Sequence Edits in a Nanobody Against a Nucleotidyltransferase Family Protein and Their Predicted Effects on Binding

The target is a nucleotidyltransferase family protein from an Armatimonadota bacterium, and the sequence studied may be a single domain of it. Enzymes of this family transfer nucleotide groups onto their substrates. The structures and the binding outcomes described here are all computed; none has been measured.

Target sequence: MNIVTVLRTLEDLVAEGLLESYAIGGAVAATYYLEPISTQDVDVFIRLPADQRKVVLDPTPILAFLSERGFDTEGEYVMIEGWPVQFLAPPGQLGDEAVEQAETVEADGFPVRIVRAEHLAAIALATGRAKDKARLLMLLEYPQFDRSEFQAIIERHGLRDAWHRFVKEFELEP

The binder is a nanobody, a single antibody domain of 114 residues that meets its target mainly through three loops, CDR1, CDR2 and CDR3. Residues in both chains are numbered sequentially, not by an antibody scheme.

Starting binder sequence: QVQLQESGGGLVQAGGSLRLSCAASGSLYRIEGMGWYRQAPGKQREFVAISTDVGEVYAGSVKGRFTISRDNAKNTVYLQMNSLEPEDTAVYYCNVETSRREYWGQGTQVTVSA

Modelled complex:
């Protein structure tokens, strides 16, 4: 149940030069900003070192490193002390920005990089599934949510029309 | 493979109530949300409500009248629809979302007469 081993493993991957950077996204990142909700998966957006970047993400060196530490795979997940961890390419330029500008926060005394609430909201808007709409609505009510930063992000990444449709659908105030 | 079985639709007079159910079965991998969409004749499918790990949310047109709930032990989502209006007439589709894909039911007709 303790996520600390996952966090330590992510930092070890950076220290070993297997990752240039990472940021926790998805449901775990959303839980950091919102009221606690149970979640089982850890989604990690990753950026490989420049000399190892390919057209298609190749996680083989990461998987080899983790296998040497005794962590097995289960489908598309690496199992780290009961936590299913998934390593993902960031979604487009928006995702790349989210990883680059991620926050470093403290969880149980351990530093971890996490996608900012405003980027989580923009990614949710772009994806547009029902769960993403729910996540977006809840993030908009997060007290520290920076609405101006969010608006800048959606403008920068061409999401203005998607935002207008969302506002109409949920009868939000501009 | 995931199978979705919807039930509870029908004909009701304005101001009435209906309760929809959707039971999900099969290879249910890491469900992140269960909810409902609807499609009225000549309109695009629109979001109604979803129950997720982060909470329950509703489209503005149904907030306060509809209540979504979920029985995780049965992988079943419910939509309690109160104070129904003729504008609520539509085919209601169950939607189950996992980390990788979403699944859709075949739909159940709800008809609200004036």
């Amino acid at each position: 149940m303790n996520i600390v081993t996952v966090l330590r493993t992510l930092e070890d991957l950076v220290a070993e030069g297997l990752l240039e950077s990472y940021a926790i996204g998805g449901a775990v990142a959303a839980t950091y900003y919102l009221e606690p909700i149970s979640t089982q998966d850890v989604d990690v957006f990753i950026r490989l070192p420049a000399d190892q970047r390919k057209v298609v993400l190749d996680p083989t060196p990461i998987l080899a490193f983790l296998s040497e530490r005794g962590f097995d795979t289960e489908g598309e997940y690496v199992m780290i002390e009961g936590w299913p961890v998934q390593f993902l390419a960031p979604p487009g330029q928006l995702g790349d920005e989210a990883v680059e500008q991620a926050e470093t926060v403290e969880a149980d005394g351990f530093p971890v990089r996490i996608v900012r609430a405003e980027h989580l909201a923009a990614i949710a808007l772009a994806t547009g599934r029902a769960k993403d709409k729910a996540r977006l609505l809840m993030l908009l009510e997060y007290p520290q949510f920076d609405r101006s930063e969010f608006q800048a992000i959606i403008e920068r990444h061409g999401l203005r029309d998607a935002w207008h449709r969302f506002v109409k659908e949920f009868e939000l105030e501009p | 493979q995931v199978q979705l079985q919807e039930s509870g639709g029908g004909l009701v007079q304005a101001g009435g109530s209906l309760r929809l159910s959707c039971a999900a079965s099969g290879s249910l991998y890491r469900i992140e949300g269960m909810g409902w969409y609807r499609q009225a004749p000549g309109k695009q499918r629109e979001f109604v409500a979803i129950s997720t790990d982060v909470g329950e949310v509703y489209a503005g047109s149904v907030k306060g009248r509809f209540t979504i709930s979920r029985d995780n032990a049965k992988n079943t989502v419910y939509l309690q629809m109160n104070s129904l209006e003729p504008e609520d007439t539509a085919v209601y589709y169950c939607n189950v979302e996992t980390s990788r894909r979403e699944y859709w039911g075949q739909g159940t007709q709800v008809t609200v007469s004036a």

The modelled site on the target combines a helical surface with nearby loops. The helical part offers Ala130, Lys131, Lys133, Ala134, Leu137, Met138 and Phe170, a mixture of greasy side chains and positive charge. The loops contribute Ile37, Asp41 and Tyr77, and Pro84 lies in a strand close by. In the starting binder, CDR1 places Tyr29 against target Tyr77, Arg30 in a salt bridge with target Asp41, and Glu32 in a salt bridge with target Lys131. In CDR2, Ile50 and Thr52 lie on Lys131, Asp53 and Val54 reach Ile37, and Val57 rests on Ala134 and Leu137. In CDR3, the Glu97 side chain hydrogen-bonds to the backbone of Ala130 and Lys131, the Thr98 backbone hydrogen-bonds to Lys131, Ser99 hydrogen-bonds to Tyr77, and Arg100 forms a salt bridge with Glu76. Framework residues Tyr37 and Phe47 add contacts around Ala130, Lys133 and Phe170. Each design below is compared with the parent sequence, meaning the best design up to that point.

The first design carries Arg100Thr, in CDR3. Within the binding region of the binder, this edit is predicted to have a neutral influence on binding, and the parent sequence stays as it is. Arg100 forms a salt bridge with target Glu76; Thr100 still touches Glu76 but has no charge to pair with it. The salt bridge probably contributes little here, since its loss goes without a visible penalty.

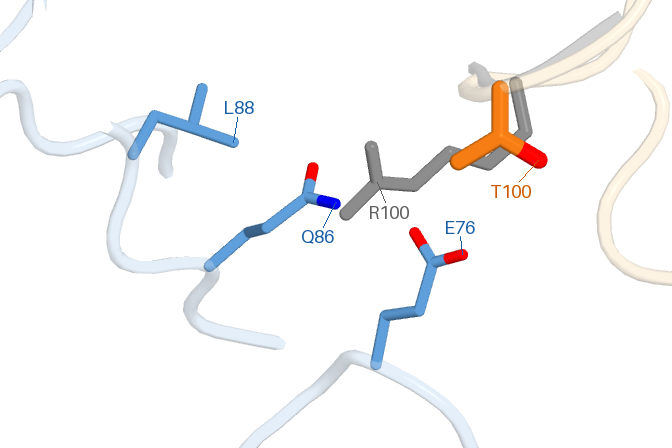
Close-up of Arg100Thr, with the old side chain in gray, the new one in orange and target residues Glu76, Gln86 and Leu88 in blue. In every panel, a dashed line is a polar contact in that particular model; the text counts only contacts that most of the models share.

What is modelled next is Asp53Glu, in CDR2, and it appears to leave binding to the target unaffected. The parent sequence is retained. Asp53 lies against target Ile37, and Glu53 does the same. The edit keeps the negative charge and adds only a little length, which likely explains why so little changes.

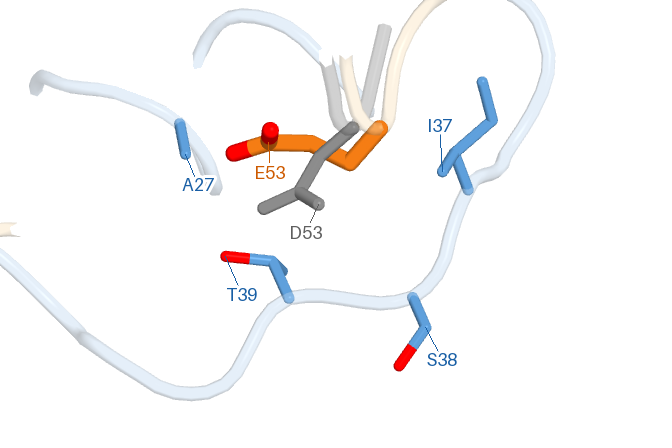
Close-up of Asp53Glu, with target residues Ala27, Ile37, Ser38 and Thr39.

The following design combines two CDR3 edits, Thr98Asp/Arg100Lys. Predicted binding, relative to the parent sequence, moves neither up nor down, so neither edit is carried forward. The Thr98 backbone hydrogen bond to target Lys131 disappears, and Asp98 has only a marginal contact with that lysine. Lys100 keeps the salt bridge with Glu76 and also touches Tyr77. Lysine carries the same positive charge as arginine, which plausibly preserves the pairing at position 100.

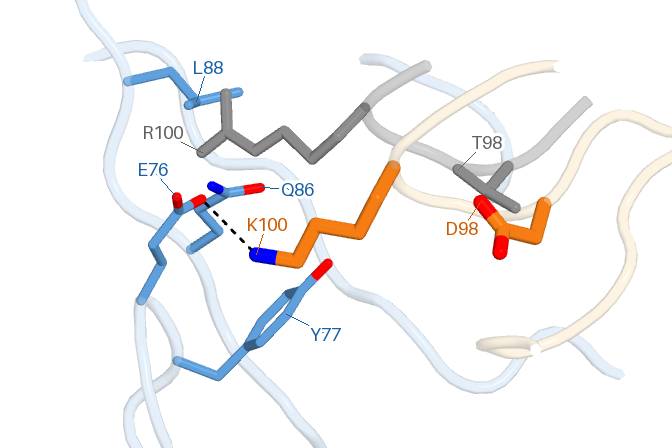
Close-up of Arg100Lys and Thr98Asp, with target residues Glu76, Tyr77, Gln86 and Leu88.

CDR3 is edited again in Glu97Pro/Arg100Val. Versus the parent sequence, this design is predicted to bind worse, and it is set aside. Glu97 begins with side-chain hydrogen bonds to the backbone of target Ala130 and Lys131, and Arg100 with its salt bridge to Glu76. With both replaced, the prediction does not settle on a trustworthy arrangement, so there are no new contacts to interpret. Both edits remove a charged side chain, which may be part of the cause, but the pair cannot be separated.

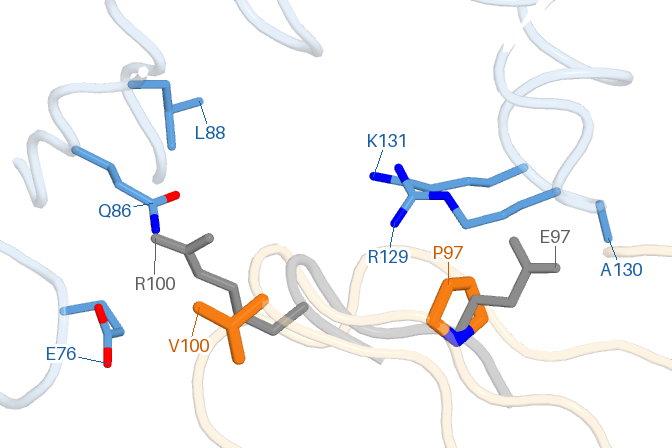
Close-up of Glu97Pro and Arg100Val, with target residues Glu76, Gln86, Leu88, Arg129, Ala130 and Lys131.

Val57Pro is a single edit in CDR2. Within the binding region of the binder, it is expected to have a neutral influence on binding, and Val57 remains in the parent sequence. Val57 rests on target Ala134 and Leu137; Pro57 keeps Ala134 but exchanges Leu137 for Phe170. Elsewhere, Phe47 gains a contact with Glu169, while Ile50 and Glu97 lose theirs with Lys131. Proline is also nonpolar, so the greasy character of the contact probably survives.

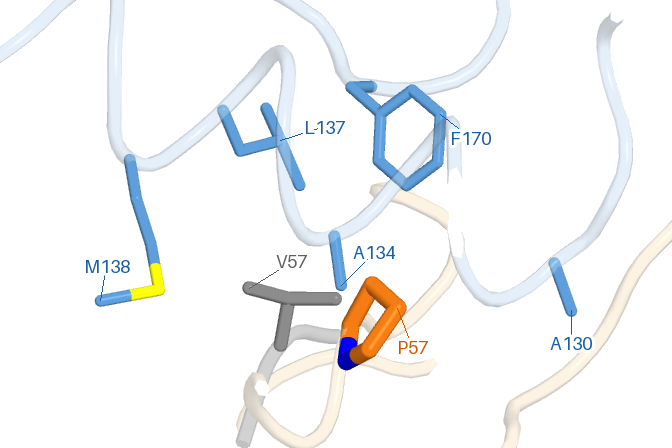
Close-up of Val57Pro, with target residues Ala130, Ala134, Leu137, Met138 and Phe170.

Three loops change together in Arg30Glu/Val54Phe/Ser99Tyr. What is modelled appears to leave binding to the target unaffected, and the parent sequence stands. Arg30 gives up its salt bridge with target Asp41 and its contacts with Tyr77 and Pro84, and Glu30 has no lasting contact in their place. Val54 touches Ile37 and Met138, whereas Phe54 spreads over Ala27, Ala30, Leu34, Ile37 and Met138. Ser99 loses its hydrogen bond to Tyr77; Tyr99 instead touches Asp43 and Leu88, and its backbone hydrogen-bonds to Arg129. The larger greasy contact at position 54 may offset the lost charge pairing at position 30, though the combination does not show this directly.

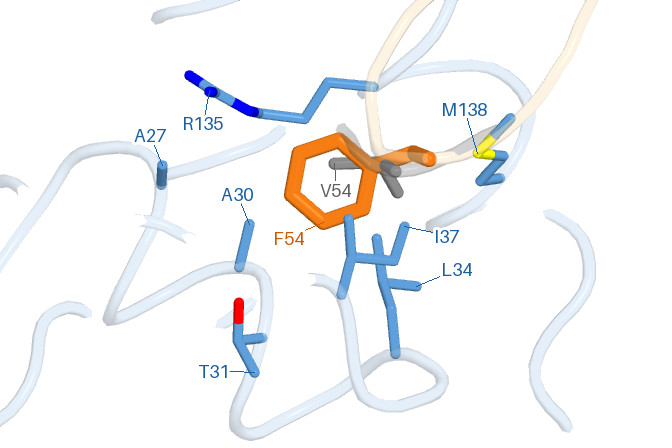
Close-up of Val54Phe, with target residues Ala27, Ala30, Thr31, Leu34, Ile37, Arg135 and Met138.

Glu97Asp is a single, conservative edit in CDR3. Predicted binding, relative to the parent sequence, moves upward, and Asp97 is carried forward. Glu97 hydrogen-bonds through its side chain to the backbone of target Ala130 and Lys131. Asp97 keeps the bond to the Lys131 backbone, gives up the one to Ala130, and forms a salt bridge with Arg129. The shorter side chain retains its negative charge, and the likely benefit is this new pairing with a basic residue.

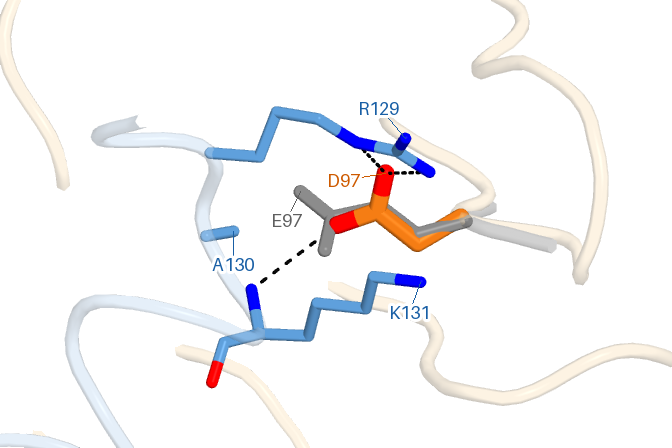
Close-up of Glu97Asp, with target residues Arg129, Ala130 and Lys131.

With Asp97 now in the parent sequence, the next design makes three CDR2 edits, Val54Pro/Val57Tyr/Tyr58Trp. Versus the parent sequence, it is predicted to bind equally well, and none of the three is kept. Pro54 holds on to target Met138 but loses Ile37. Tyr57 keeps Ala134 and Leu137 and adds Met138. Residue 58 has only a marginal contact with Phe170, as tyrosine or as tryptophan. The gain at position 57 and the loss at position 54 may roughly cancel.

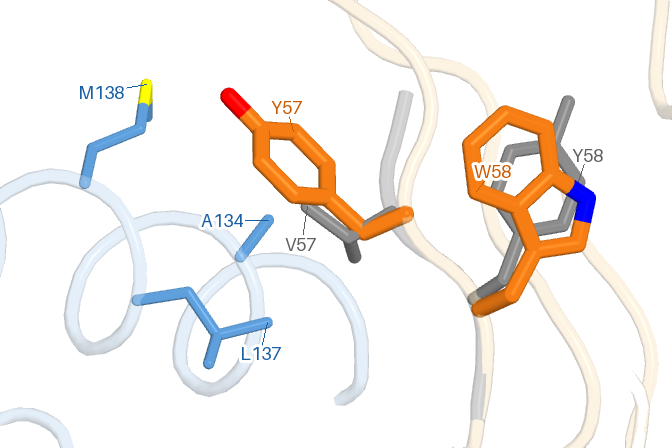
Close-up of Val57Tyr and Tyr58Trp, with target residues Ala134, Leu137 and Met138.

Gly33Ser places a small polar side chain in CDR1. Within the binding region of the binder, this edit is predicted to disfavor binding strongly, with a result far worse than the parent sequence, and glycine is retained. Gly33 has no lasting contact with the target, and with Ser33 no dependable placement of the binder emerges. The contacts therefore do not explain the drop. One possibility is that the loop has no room for a side chain at this position.

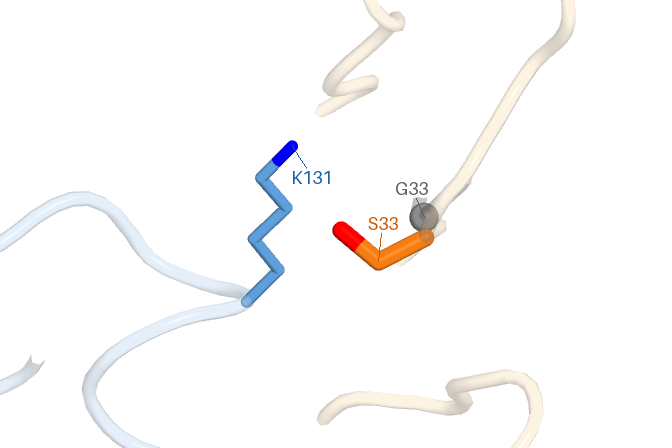
Close-up of Gly33Ser, with target residue Lys131.

Arg30His/Gly55Arg joins one CDR1 edit to one CDR2 edit. What is modelled appears to enhance binding to the target, and both edits enter the parent sequence. Arg30 starts with a salt bridge to target Asp41 and a contact with Gln40, while His30 keeps only a slight contact with Ser38. Gly55 scarcely reaches Met138, whereas Arg55 lies against it and forms a salt bridge with Glu141. The new charge pairing is a plausible source of the gain, but the two edits arrive together and neither can be credited alone.

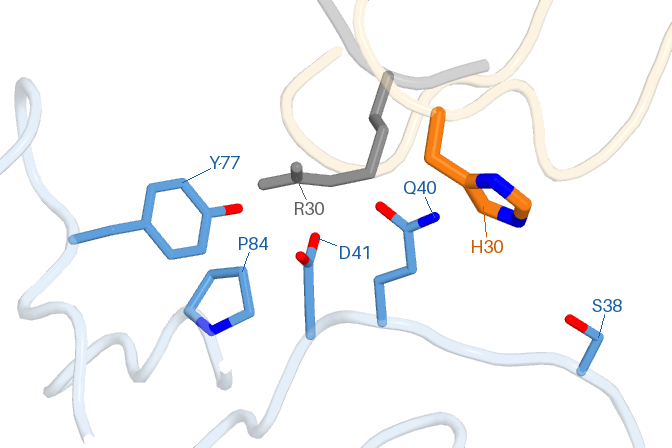
Close-up of Arg30His, with target residues Ser38, Gln40, Asp41, Tyr77 and Pro84.

Asp53Phe/Thr98Val/Arg100Asn spans CDR2 and CDR3. Predicted binding, relative to the parent sequence, moves neither up nor down, and the edits are dropped. Asp53 has only a faint contact with target Ser38, and Phe53 has none that lasts. Val98 loses the backbone hydrogen bond that Thr98 makes to Arg129. Asn100 leaves Tyr77 but hydrogen-bonds to Asp43 and Lys131, and its backbone bonds to Arg129. Asp97 exchanges its hydrogen bond to the Lys131 backbone for a salt bridge with the same residue. The new polar contacts probably compensate for those given up.

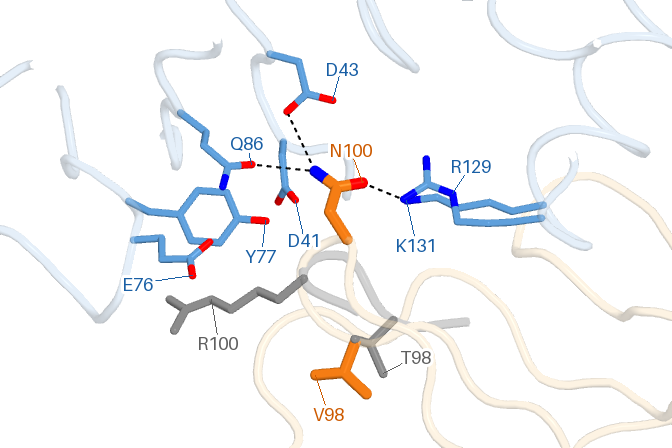
Close-up of Arg100Asn and Thr98Val, with target residues Asp41, Asp43, Glu76, Tyr77, Gln86, Arg129 and Lys131.

His30Arg/Arg101Gly restores the original arginine in CDR1 and removes one from CDR3. Versus the parent sequence, this design is predicted to bind equally well, so His30 and Arg101 stay. Arg30 regains the salt bridge with target Asp41, but the salt bridge from Asp97 to Arg129, the Thr98 backbone hydrogen bond to Arg129 and the Arg100 contact with Tyr77 all disappear. Arg101 itself only grazes Arg129, and Gly101 does not touch the target. The recovered charge pairing may be balanced by these losses.

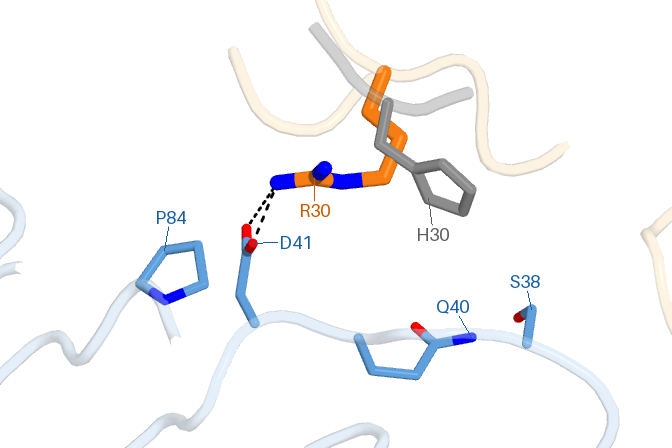
Close-up of His30Arg, with target residues Ser38, Gln40, Asp41 and Pro84.

Val57Phe returns to CDR2 as a single edit. Within the binding region of the binder, it is predicted to favor binding to the target, and Phe57 joins the parent sequence. Val57 touches target Ala134, Leu137 and Phe170; Phe57 keeps the first two and exchanges Phe170 for Met138. The Thr98 backbone hydrogen bond moves from Arg129 to Lys131, while Arg55 loses its contact with Met138 and Asp97 its salt bridge with Arg129. A large, wholly nonpolar ring likely suits this greasy patch, and well enough to outweigh those losses.

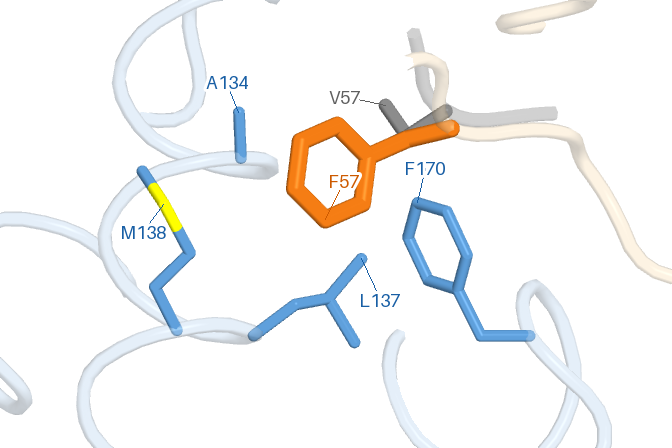
Close-up of Val57Phe, with target residues Ala134, Leu137, Met138 and Phe170.

His30Lys/Asp97Thr edits CDR1 and CDR3 together. What is modelled appears to impair binding to the target severely, far below the parent sequence, which is kept. His30 hydrogen-bonds through its side chain to the backbone of target Ser38, and Lys30 only touches that residue. Asp97 hydrogen-bonds to the Lys131 backbone, while Thr97 merely rests on Ala130 and Lys131. The whole binder also shifts: Glu32 leaves Lys131 to pair with Arg135, and Tyr37 loses its hydrogen bond to the Ala130 backbone. Losing the negative charge at position 97 beside a basic surface is a likely contributor, though Lys30 cannot be excluded.

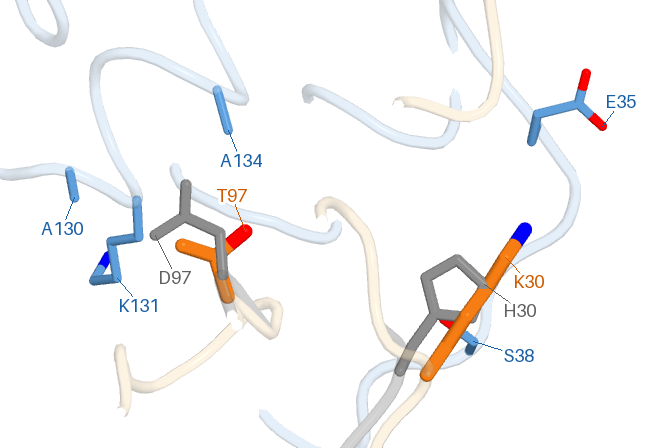
Close-up of Asp97Thr and His30Lys, with the old binder laid onto the new pose and target residues Glu35, Ser38, Ala130, Lys131 and Ala134.

Glu32Asp/Asp53Glu/Thr98Asp touches all three loops. Predicted binding, relative to the parent sequence, moves upward, and all three edits are carried forward. Asp32 keeps the salt bridge with target Lys131 but not the hydrogen bond to Thr39. Glu53 touches Ile37 and Ser38 and hydrogen-bonds to the Ser38 backbone, where Asp53 hydrogen-bonds to Ser38 alone. Asp98 has no lasting contact, and the Thr98 backbone bond to Lys131 is gone. Around them, Tyr29 gains a hydrogen bond to Asp41 and Asp97 a salt bridge with Lys131, while His30, Asp97 and Ser99 each lose a hydrogen bond. Added negative charge near Lys131 may help, but the trio does not reveal which edit matters.

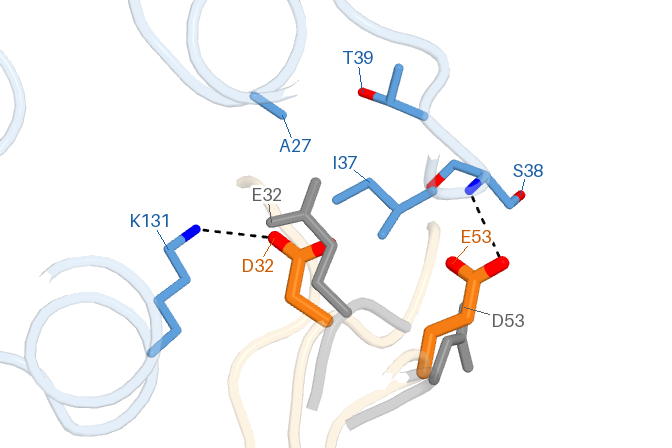
Close-up of Glu32Asp and Asp53Glu, with target residues Ala27, Ile37, Ser38, Thr39 and Lys131.

This last design is the best overall, and it is predicted to bind far better than the starting binder. It differs from the start by Arg30His, Glu32Asp, Asp53Glu, Gly55Arg, Val57Phe, Glu97Asp and Thr98Asp.

Final binder sequence: QVQLQESGGGLVQAGGSLRLSCAASGSLYHIDGMGWYRQAPGKQREFVAISTEVREFYAGSVKGRFTISRDNAKNTVYLQMNSLEPEDTAVYYCNVDDSRREYWGQGTQVTVSA

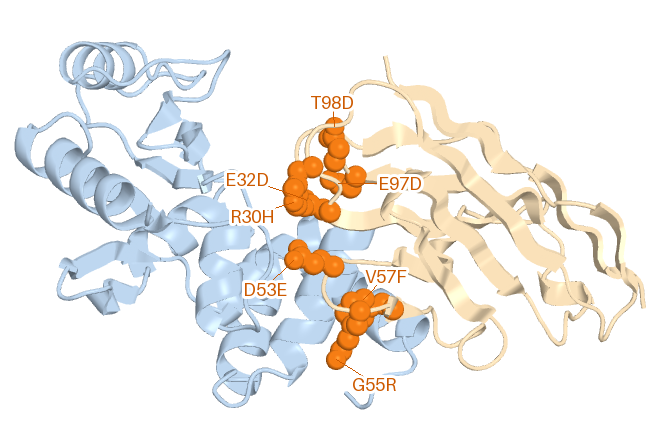
The whole final complex, with the target in pale blue, the binder in pale orange, and the side chains that differ from the start shown as orange spheres.

Taken together, the predictions favor a binder that sets negative charge against the basic part of this target and greasy bulk against its helix. Position 97 matters most clearly. Aspartate does better there than glutamate, in the final model it pairs with Lys131, and both designs that remove the acid do worse, although each carries a second edit. Position 32 also holds an acid on Lys131 throughout; only glutamate and aspartate are tried there, so the need for charge is inferred from the contact.

Position 57 calls for a large nonpolar side chain against Ala134, Leu137 and Met138. Phenylalanine improves on valine by itself, whereas proline, and tyrosine in company with other edits, bring no gain. Arginine at position 55 is a promising partner for Glu141, with the reservation that it arrives alongside His30. Tyr37, Phe47 and Ile50 hold steady contacts around Ala130 and are never varied, so they are best left alone.

Other positions are more forgiving. Glutamate at position 53 is neutral alone and appears in the best design only as part of a trio. Position 100 accepts threonine alone, and lysine or asparagine in combinations, without a predicted loss. Position 98 can lose its backbone hydrogen bond at no evident cost, and no charge at position 30 proves its worth in isolation. The predictions advise against any side chain at position 33, where serine alone is very costly, and against giving up the acid at position 97.